Mutations in an antibody Fv modelled against an SMI1/KNR4 family protein

The target is a bacterial SMI1/KNR4 family protein, or possibly one domain of it. Its site consists largely of loops, with many acidic residues and several aromatic ones.

Target sequence: MKLLNAKELYDTFEYPESFQKVVELNLIDYDLWYLMSNEQVLTRIEGLKNRYPNRKLIPFARRDDSDDIACFEIGKADKVEIIHDFTGVGYEQRKEFETFWDWFKSAIDEMVEYNE

Starting design: VH: EVQLQESGPSLVKPSQTLSLTCSVTGDLITRDNWSWIRKFPGNKLEYMGYINFRGKAYYHPSLKSRISITRDTSKNQYYLQLNSVTTEDTATYYCASLSGDVWGAGTTVTVSS VL: DIVLTQSPATLSVTPGDSVSLSCRASQSVGDDLHWYQQKSHESPRLLIKYATSLMSGIPSRFSGSGSGTDFTLSINSVETEDFGMYFCQQDYFRKFTFGGGTKLEIK

Predicted complex (target, then binder):
């Protein structure tokens, strides 16, 4: 899996090193959460710009049991925001994680809980 | 604009297999997750299962032994098969996006001898 | 199985009344609880995702609250187009179930 060039998304964006490490190790499928392909990111980011025009979200993971996506946001380093896509403006953010590793641990914990 | 439409028989005999098709227009089925839901007489809804964007299906445990959800990406369709039906399977069957924001109109299937 | 119990089964009101519909889960579903409206001869319509998140295009008179096991759908000043069935649905870790429904009808 290869990451998109950050300038194709937003000029000021750079993928966190923690996320780049996970991609380098090919850790893509967490059973409930899945890292998005480049095609999926490009398609979803176009929709997010239209639905939430006051936000600069970079989607990177999605669930297969909901419309939830995990996003970085311009100016927020490696903080991860969980977005309920397709909700009304102001209702889209479910929760957030202070770092990518916090989100990653949570995604793995959910995978373990589901498969117990 | 995404649209879903169910098609298939309106009458199926007990012990036979119920086969339904959902035709999807306005989006590729490989980009989303897609559900089958049914509504029984008496206005009770049951979630039957879904097929995810990678083509893997997940089923309600009570149906797992007799249900199959598959897709054909070249036709942009996904399918429901329900084996060994009984009169208790009489319902209106809906296809829907998994998120629940887009639904077909539903198709009523009666299981009767 | 996660059982969702909706109450009341039927709620009779006059247009302009404000109402609350209850959904209780047999175990915690966090905020993985969603609300649908279904009018006669129509497909279900999604109103609220994740207990509180109003869907795009749904009037602001609809709101949702709760977490864990107790959830409420509120309609402030019911309008004539709001009469019909209301269902809660949960999808906690791929375990999709529906509540039995509440019928909202004109008094």
């Amino acid at each position: 899996m290869k990451l998109l060039n950050a300038k194709e998304l937003y000029d000021t964006f750079e993928y966190p090193e923690s996320f780049q490490k996970v991609v380098e190790l090919n850790l893509i499928d967490y059973d409930l959460w899945y890292l998005m392909s480049n095609e999926q990111v490009l398609t979803r980011i176009e929709g997010l710009k239209n639905r939430y025009p006051n936000r600069k979200l970079i989607p990177f993971a999605r669930r297969d049991d909901s419309d939830d996506i995990a996003c970085f946001e311009i100016g927020k380093a490696d903080k991860v925001e969980i977005i309920h896509d397709f909700t009304g403006v102001g209702y889209e953010q479910r929760k957030e994680f202070e770092t990518f590793w916090d989100w990653f641990k949570s995604a793995i914990d959910e995978m373990v809980e589901y498969n117990e | 604009e995404v649209q879903l439409q169910e098609s298939g028989p309106s009458l199926v005999k007990p012990s036979q297999t119920l086969s339904l098709t959902c035709s999807v227009t306005g989006d590729l089925i490989t980009r989303d997750n897609w559900s089958w839901i049914r509504k029984f007489p008496g206005n009770k809804l049951e979630y039957m299962g879904y097929i995810n964007f990678r083509g893997k299906a997940y089923y309600h445990p009570s149906l797992k032994s007799r249900i199959s959800i598959t897709r054909d990406t070249s036709k942009n369709q996904y399918y429901l098969q329900l084996n060994s039906v009984t009169t208790e399977d009489t319902a209106t069957y809906y296809c829907a996006s998994l998120s629940g924001d887009v639904w077909g109109a539903g198709t009523t299937v009666t299981v009767s001898s | 199985d996660i059982v969702l119990t909706q109450s009341p089964a039927t709620l009779s009101v006059t247009p302009g009344d404000s109402v609350s519909l209850s959904c209780r889960a047999s175990q915690s579903v966090g905020d993985d609880l969603h609300w649908y409206q279904q009018k006669s001869h129509e497909s279900p319509r999604l109103l609220i995702k994740y207990a509180t998140s109003l869907m795009s295009g749904i009037p602001s008179r609809f709101s949702g609250s709760g977490s864990g096991t107790d959830f409420t759908l509120s309609i402030n000043s019911v309008e004539t187009e709001d009469f019909g069935m209301y269902f809660c649905q949960q999808d906690y870790f791929r375990k999709f179930t529906f509540g039995g429904g509440t019928k909202l009808e004109i008094k």

Numbering is sequential along each chain. H: and L: mark the antibody's heavy and light chains, and unprefixed residues belong to the target. All structures and binding effects are computed, and none has been tested experimentally. Each trial mutates the best design so far, the baseline, which is replaced only by an improvement.

In trial 1, introducing L:aspartate 32 to asparagine and L:methionine 55 to leucine is predicted to raise binding. The CDR-L1 salt bridge to Arg94 and the CDR-L2 packing on Phe86 and Thr87 disappear, while L:Lys49 gains a salt bridge to Asp67. Shedding negative charge may suit this acidic site. Both mutations enter the baseline.

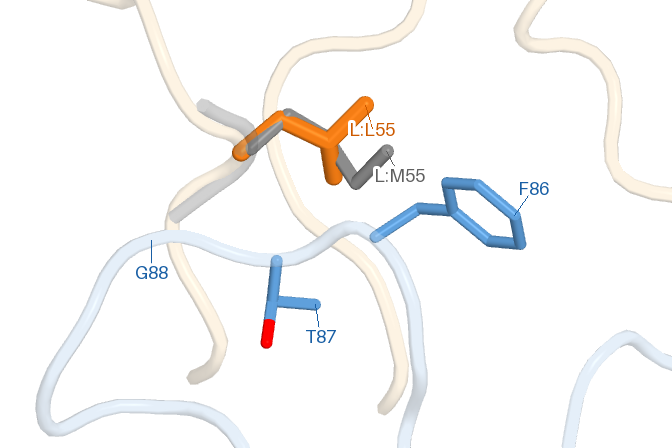
L:methionine 55 to leucine near Phe86, Thr87 and Gly88, with the old side chain gray, the new one orange and the target blue. Throughout, dashed lines are the polar contacts of just the one model drawn; a bond that most other predictions lack is treated as absent in the text.

With H:tyrosine 58 to asparagine and H:leucine 98 to alanine in trial 2, the predicted hold loosens greatly. Position 58 in CDR-H2 only grazes the target either way. In CDR-H3, alanine gives up leucine's packing on Asp65, and L:Arg94 loses its backbone hydrogen bond there. Loosening around Asp65 may outweigh the salt bridges gained elsewhere.

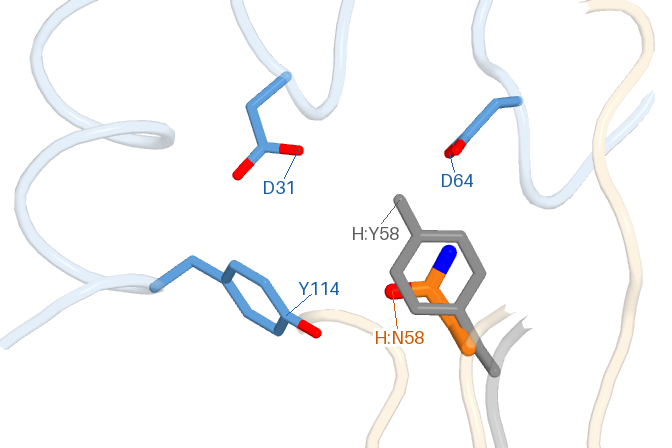
H:tyrosine 58 to asparagine near Asp31, Asp64 and Tyr114.

In trial 3, binding by the variant with H:tyrosine 50 to asparagine, L:threonine 52 to glutamine and L:arginine 94 to lysine is predicted to trail the baseline badly. No reliable pose emerges. Previously, H:Tyr50 packed on Asp64, L:Thr52 hydrogen-bonded to Arg94, and L:Arg94 in CDR-L3 bridged Asp31 and Asp64. Lysine keeps the charge but lacks arginine's broad hydrogen-bonding group, one possible cause among these changes.

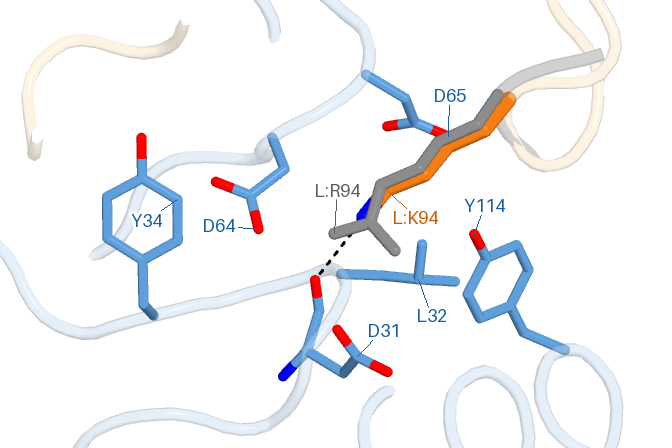
L:arginine 94 to lysine near Asp31, Leu32, Asp64, Asp65 and Tyr114.

Introducing H:arginine 31 to asparagine and L:phenylalanine 93 to leucine in trial 4 is expected to leave binding intact. The CDR-H1 hydrogen bond to Arg62 survives, since it uses the binder's backbone. In CDR-L3, leucine loses Leu32 but still packs on Glu110, Glu113 and Tyr114, which apparently suffices.

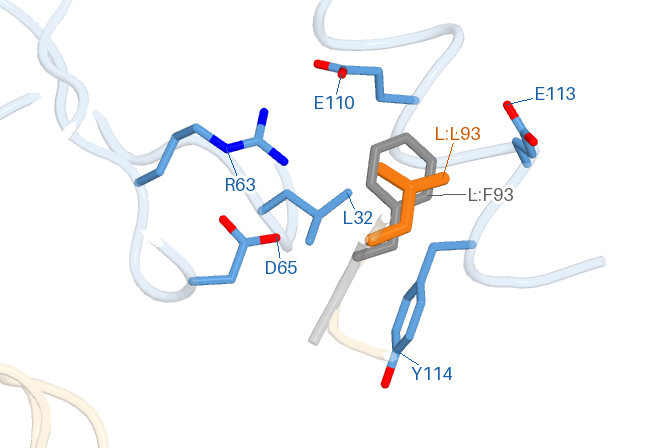
L:phenylalanine 93 to leucine near Leu32, Glu110, Glu113 and Tyr114.

With H:serine 99 to glycine, L:glycine 30 to lysine and L:threonine 52 to serine in trial 5, the modelled hold tightens. Hydrogen bonds from H:Ser99 to Asp67 and L:Thr52 to Arg94 are lost, the lysine merely brushes Glu113, and H:Leu98 regains packing on Ser66. Added positive charge or glycine's flexibility may help, but the contacts give no clear explanation. All three are carried forward.

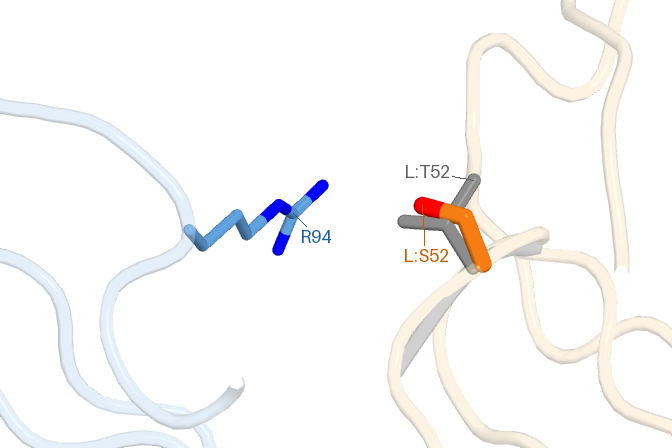
L:threonine 52 to serine near Arg94.

In trial 6, the variant with H:tyrosine 50 to glutamate, H:asparagine 52 to tyrosine and L:tyrosine 92 to threonine is predicted to bind far more weakly than the baseline. Its pose is unresolved. The original residues packed on Asp65, hydrogen-bonded to Asp64 and hydrogen-bonded to Glu113, respectively. Glutamate probably repels the aspartates, and the new tyrosine may crowd them.

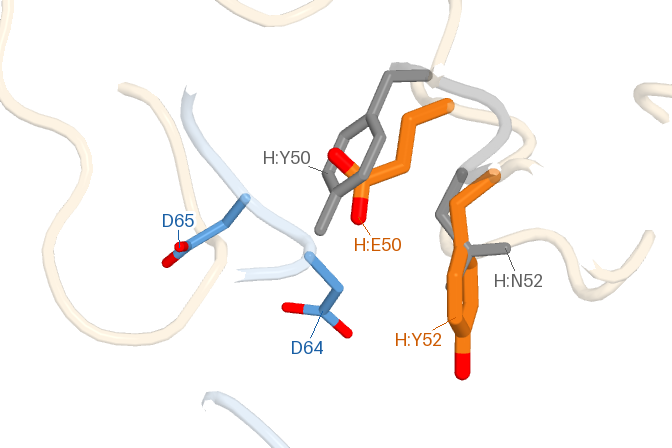
H:asparagine 52 to tyrosine and H:tyrosine 50 to glutamate near Asp64 and Asp65.

Introducing H:glycine 99 to serine and H:aspartate 101 to asparagine in trial 7 is predicted to lower binding. Both new CDR-H3 residues hydrogen-bond to Asp67, and the asparagine removes a like-charge pairing and packs on Phe86. These apparent gains do not explain the decline, although trial 5 also favors a design with glycine at 99.

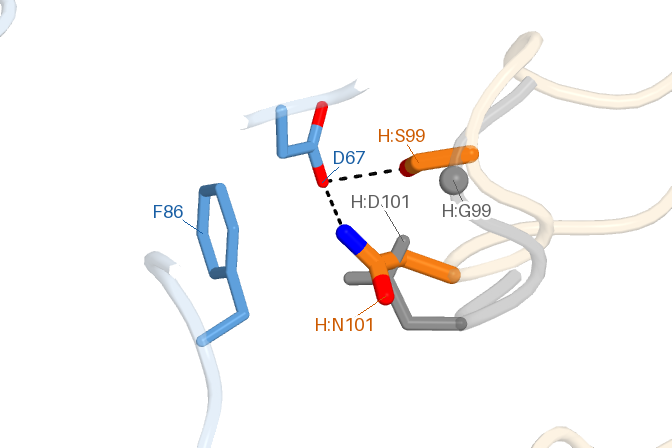
H:aspartate 101 to asparagine and H:glycine 99 to serine near Asp67 and Phe86.

With L:lysine 49 to arginine and L:leucine 54 to alanine in trial 8, the computed hold is essentially unchanged. The framework arginine trades contacts with Asp67, Asp85 and Thr87 for His84. Alanine loses the CDR-L2 packing on Tyr91 and the backbone bond to Gly88. New CDR-H1 contacts with Arg44 may compensate.

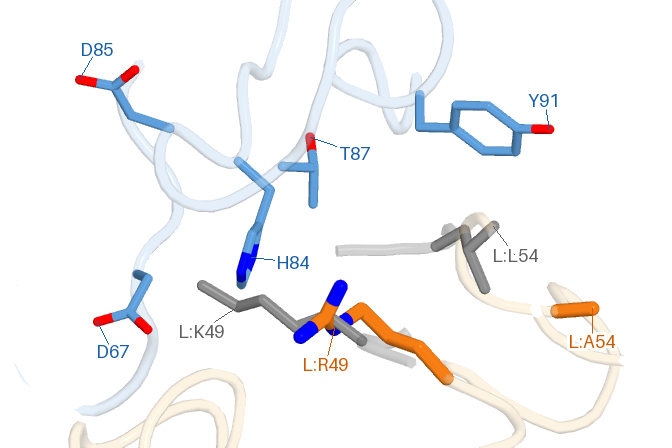
L:lysine 49 to arginine and L:leucine 54 to alanine near Asp67, His84, Asp85, Thr87 and Tyr91.

In trial 9, binding by the variant with H:phenylalanine 53 to aspartate and L:serine 53 to asparagine is predicted to trail the baseline. The CDR-H2 ring packed on Tyr34, Arg62 and Asp64, whereas aspartate hydrogen-bonds to Tyr34 and Gln40 and pairs with Arg62. The asparagine keeps Tyr91 but loses Thr87. Polar bonds, which must displace water, may be a poor exchange for aromatic packing.

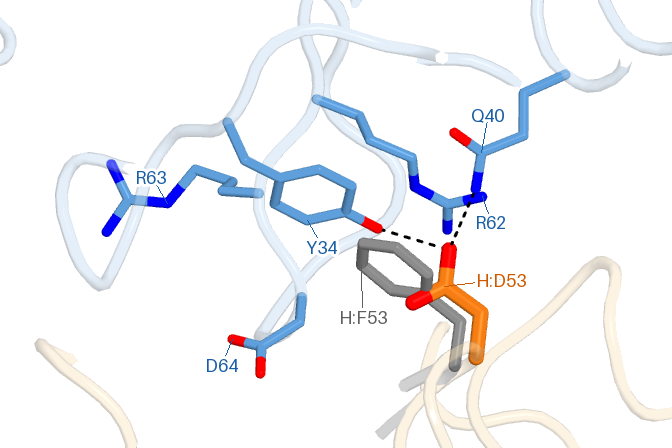
H:phenylalanine 53 to aspartate near Tyr34, Gln40, Arg62 and Asp64.

Introducing L:serine 56 to isoleucine and L:aspartate 91 to glutamate in trial 10 is expected to leave binding much as it is. Where serine made only glancing contact, isoleucine packs on Arg51, Phe86 and Thr87 and forms a backbone bond with Phe86, without evident benefit. Either acid in CDR-L3 just skims Asp65 and Ser66.

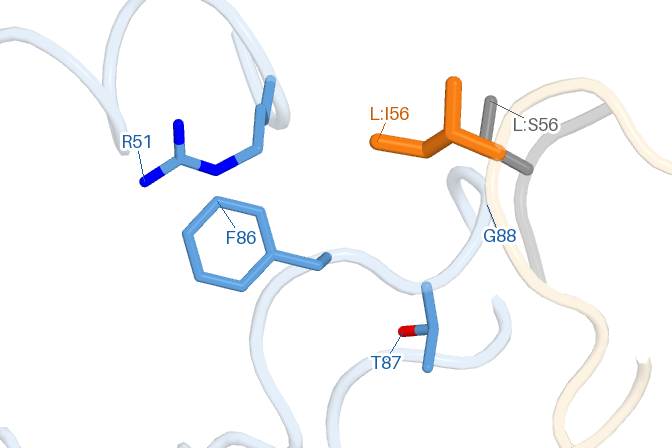
L:serine 56 to isoleucine near Arg51, Phe86 and Thr87.

With H:leucine 98 to phenylalanine and L:phenylalanine 96 to leucine in trial 11, the predicted hold loosens sharply. Position 98 still packs on Asp65 and Ser66, but position 96 in CDR-L3 loses Asp65. L:Arg94 also loses packing on Asp31 and Leu32 and its backbone bond to Asp65. Moving the ring between chains seems to disturb the fit around this aspartate.

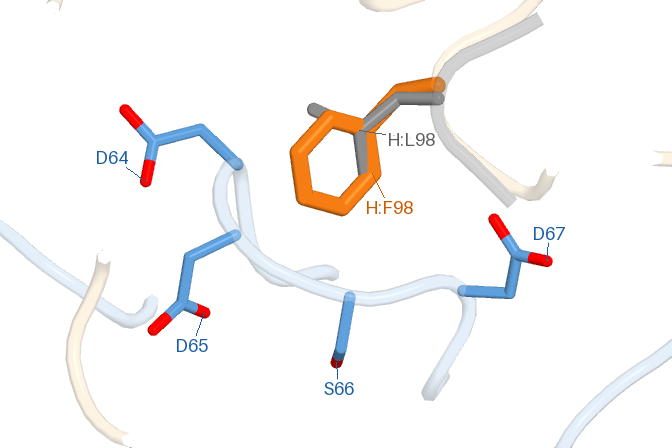
H:leucine 98 to phenylalanine near Asp64, Asp65, Ser66 and Asp67.

In trial 12, predicted binding by the variant with H:aspartate 101 to tyrosine, L:lysine 49 to isoleucine and L:leucine 54 to threonine resembles that of the baseline. Tyrosine removes the like charge beside Asp67 but makes little contact. Isoleucine packs on His84 in place of the Asp67 salt bridge, and threonine lets go of Gly88 and most of Tyr91. Relief of repulsion may balance these losses.

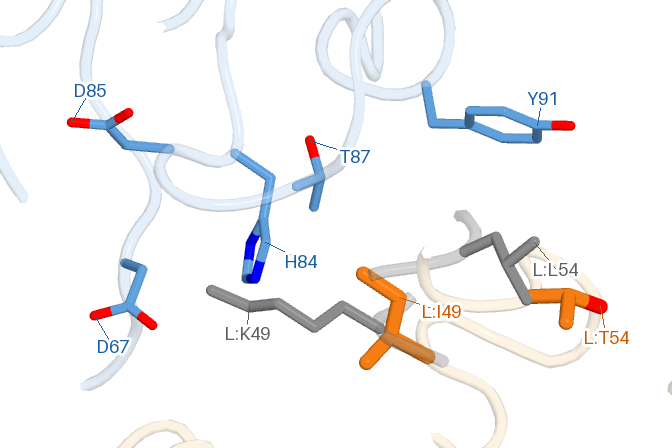
L:lysine 49 to isoleucine and L:leucine 54 to threonine near Asp67, His84, Asp85, Thr87 and Tyr91.

Introducing H:leucine 98 to valine and H:aspartate 101 to threonine in trial 13 is predicted to raise binding. Valine keeps Asp65 while releasing Ser66, and threonine replaces the like-charge pairing at Asp67 with packing on Phe86. H:Tyr50 gains a hydrogen bond to Asp64, and L:Arg94 one to Tyr34. Charge removal alone is an incomplete explanation, given trials 7 and 12, so side-chain shape may matter too. Both mutations join the baseline.

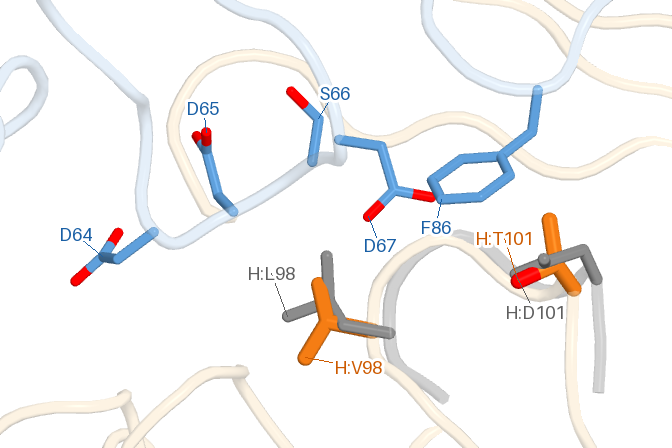
H:leucine 98 to valine and H:aspartate 101 to threonine near Asp65, Ser66, Asp67 and Phe86.

With H:arginine 54 to histidine and L:aspartate 31 to tryptophan in trial 14, the modelled hold stays about the same. Histidine in CDR-H2 keeps the packing on Tyr34 but loses the salt bridge to Asp29. Tryptophan in CDR-L1 packs on Arg94 instead of pairing with its charge. Both salt bridges appear replaceable.

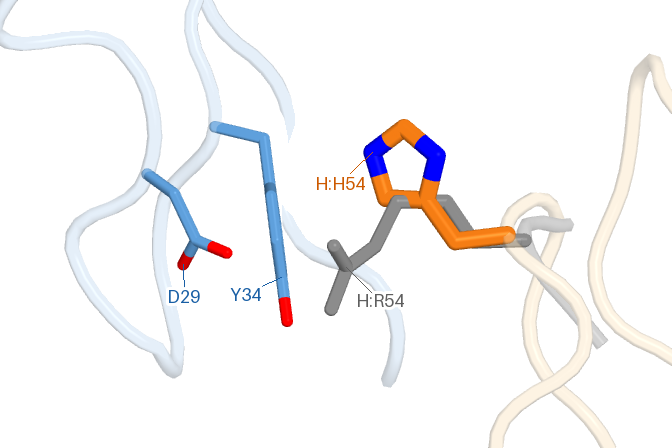
H:arginine 54 to histidine near Asp29 and Tyr34.

In trial 15, the variant with H:arginine 54 to proline and L:tyrosine 50 to threonine is predicted to roughly match the baseline. Proline likewise keeps Tyr34 and loses Asp29. Threonine in CDR-L2 drops tyrosine's hydrogen bond to Asp68 but bonds to His84 and packs on Arg94, suggesting that this position has alternative partners.

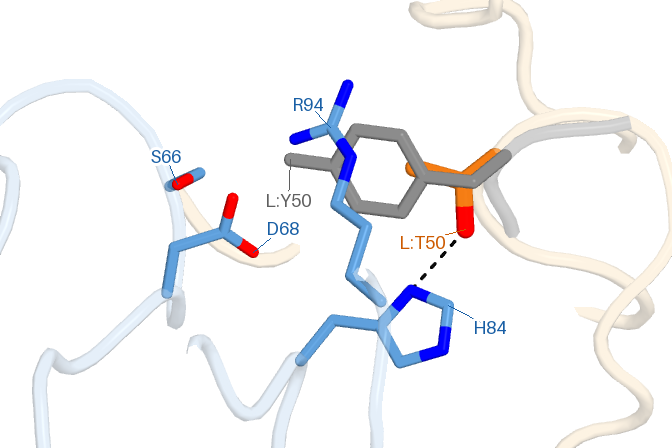
L:tyrosine 50 to threonine near Asp68, His84 and Arg94.

Introducing H:threonine 101 to arginine, L:tyrosine 50 to glutamate and L:leucine 55 to isoleucine in trial 16 is expected to leave binding intact. Arginine retains Phe86 and adds a salt bridge to Asp67, while isoleucine sits more loosely on Phe86 and Thr87. Glutamate brings a like charge beside Asp68, possibly offset by L:Lys49 switching from Asp67 to Asp68.

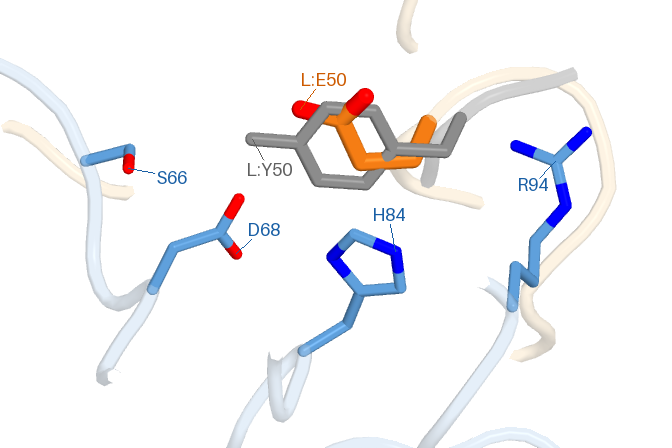
L:tyrosine 50 to glutamate near Asp68, His84 and Arg94.

With H:glycine 99 to arginine, L:tyrosine 50 to histidine and L:phenylalanine 93 to tyrosine in trial 17, the computed hold loosens greatly. Histidine trades Asp68 for a bond to His84, and the new tyrosine keeps its packing and bonds to Glu113. Arginine presses on Asp67 and Phe86 without a salt bridge, and H:Thr101 loses Phe86. Crowding at position 99 is a plausible but unproven cause.

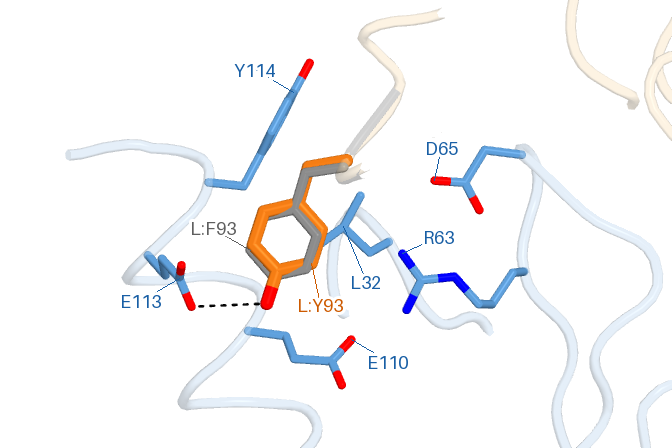
L:phenylalanine 93 to tyrosine near Leu32, Glu110, Glu113 and Tyr114.

In trial 18, predicted binding by the variant with H:valine 98 to isoleucine and L:phenylalanine 93 to leucine resembles that of the baseline. Isoleucine keeps Asp65 and also reaches Ser66. Leucine loses Leu32 and Glu110 but retains Glu113 and Tyr114. Both positions seem to tolerate similar hydrophobic residues.

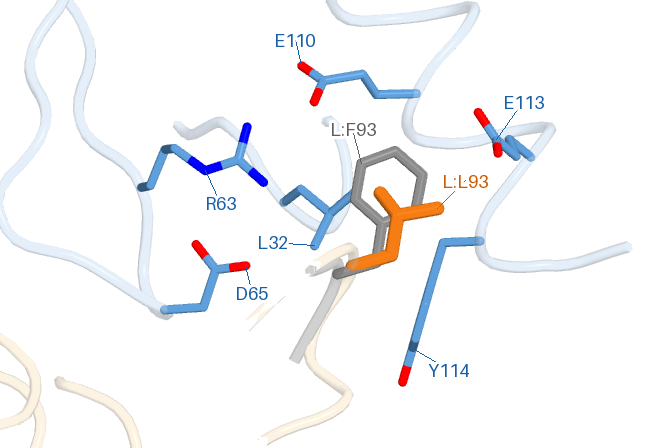
L:phenylalanine 93 to leucine near Leu32, Glu110, Glu113 and Tyr114.

The best design is that of trial 13, which also carries the mutations from trials 1 and 5. Its interface is confidently modelled, and it is predicted to bind far better than the starting design.

Final design: VH: EVQLQESGPSLVKPSQTLSLTCSVTGDLITRDNWSWIRKFPGNKLEYMGYINFRGKAYYHPSLKSRISITRDTSKNQYYLQLNSVTTEDTATYYCASVGGTVWGAGTTVTVSS VL: DIVLTQSPATLSVTPGDSVSLSCRASQSVKDNLHWYQQKSHESPRLLIKYASSLLSGIPSRFSGSGSGTDFTLSINSVETEDFGMYFCQQDYFRKFTFGGGTKLEIK

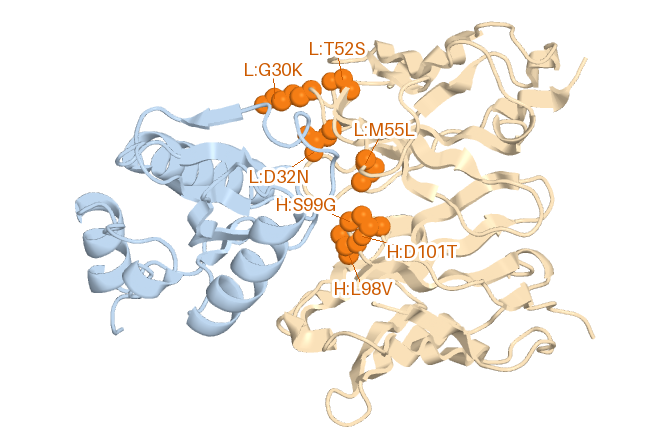
The final complex, with the target pale blue, the binder pale orange and the side chains that differ from the start as orange spheres.

Because the mutations come in groups, preferences at single positions remain inferences. The predictions favor a close fit around Asp64 and Asp65, supplied by H:Tyr50, H:Asn52, L:Phe96 and a medium-sized aliphatic residue at H:98, with L:Arg94 bridging Asp31 and Asp64. They also favor an aromatic ring at H:53 against Tyr34 and Arg62, phenylalanine or leucine at L:93 against Glu113 and Tyr114, glycine at H:99, and threonine rather than aspartate at H:101, beside Phe86. H:54 and much of CDR-L2 are more permissive. The models argue against acids at H:50 or H:53, bulk at H:99, a very small or aromatic residue at H:98, and adding polar bonds at the expense of central packing.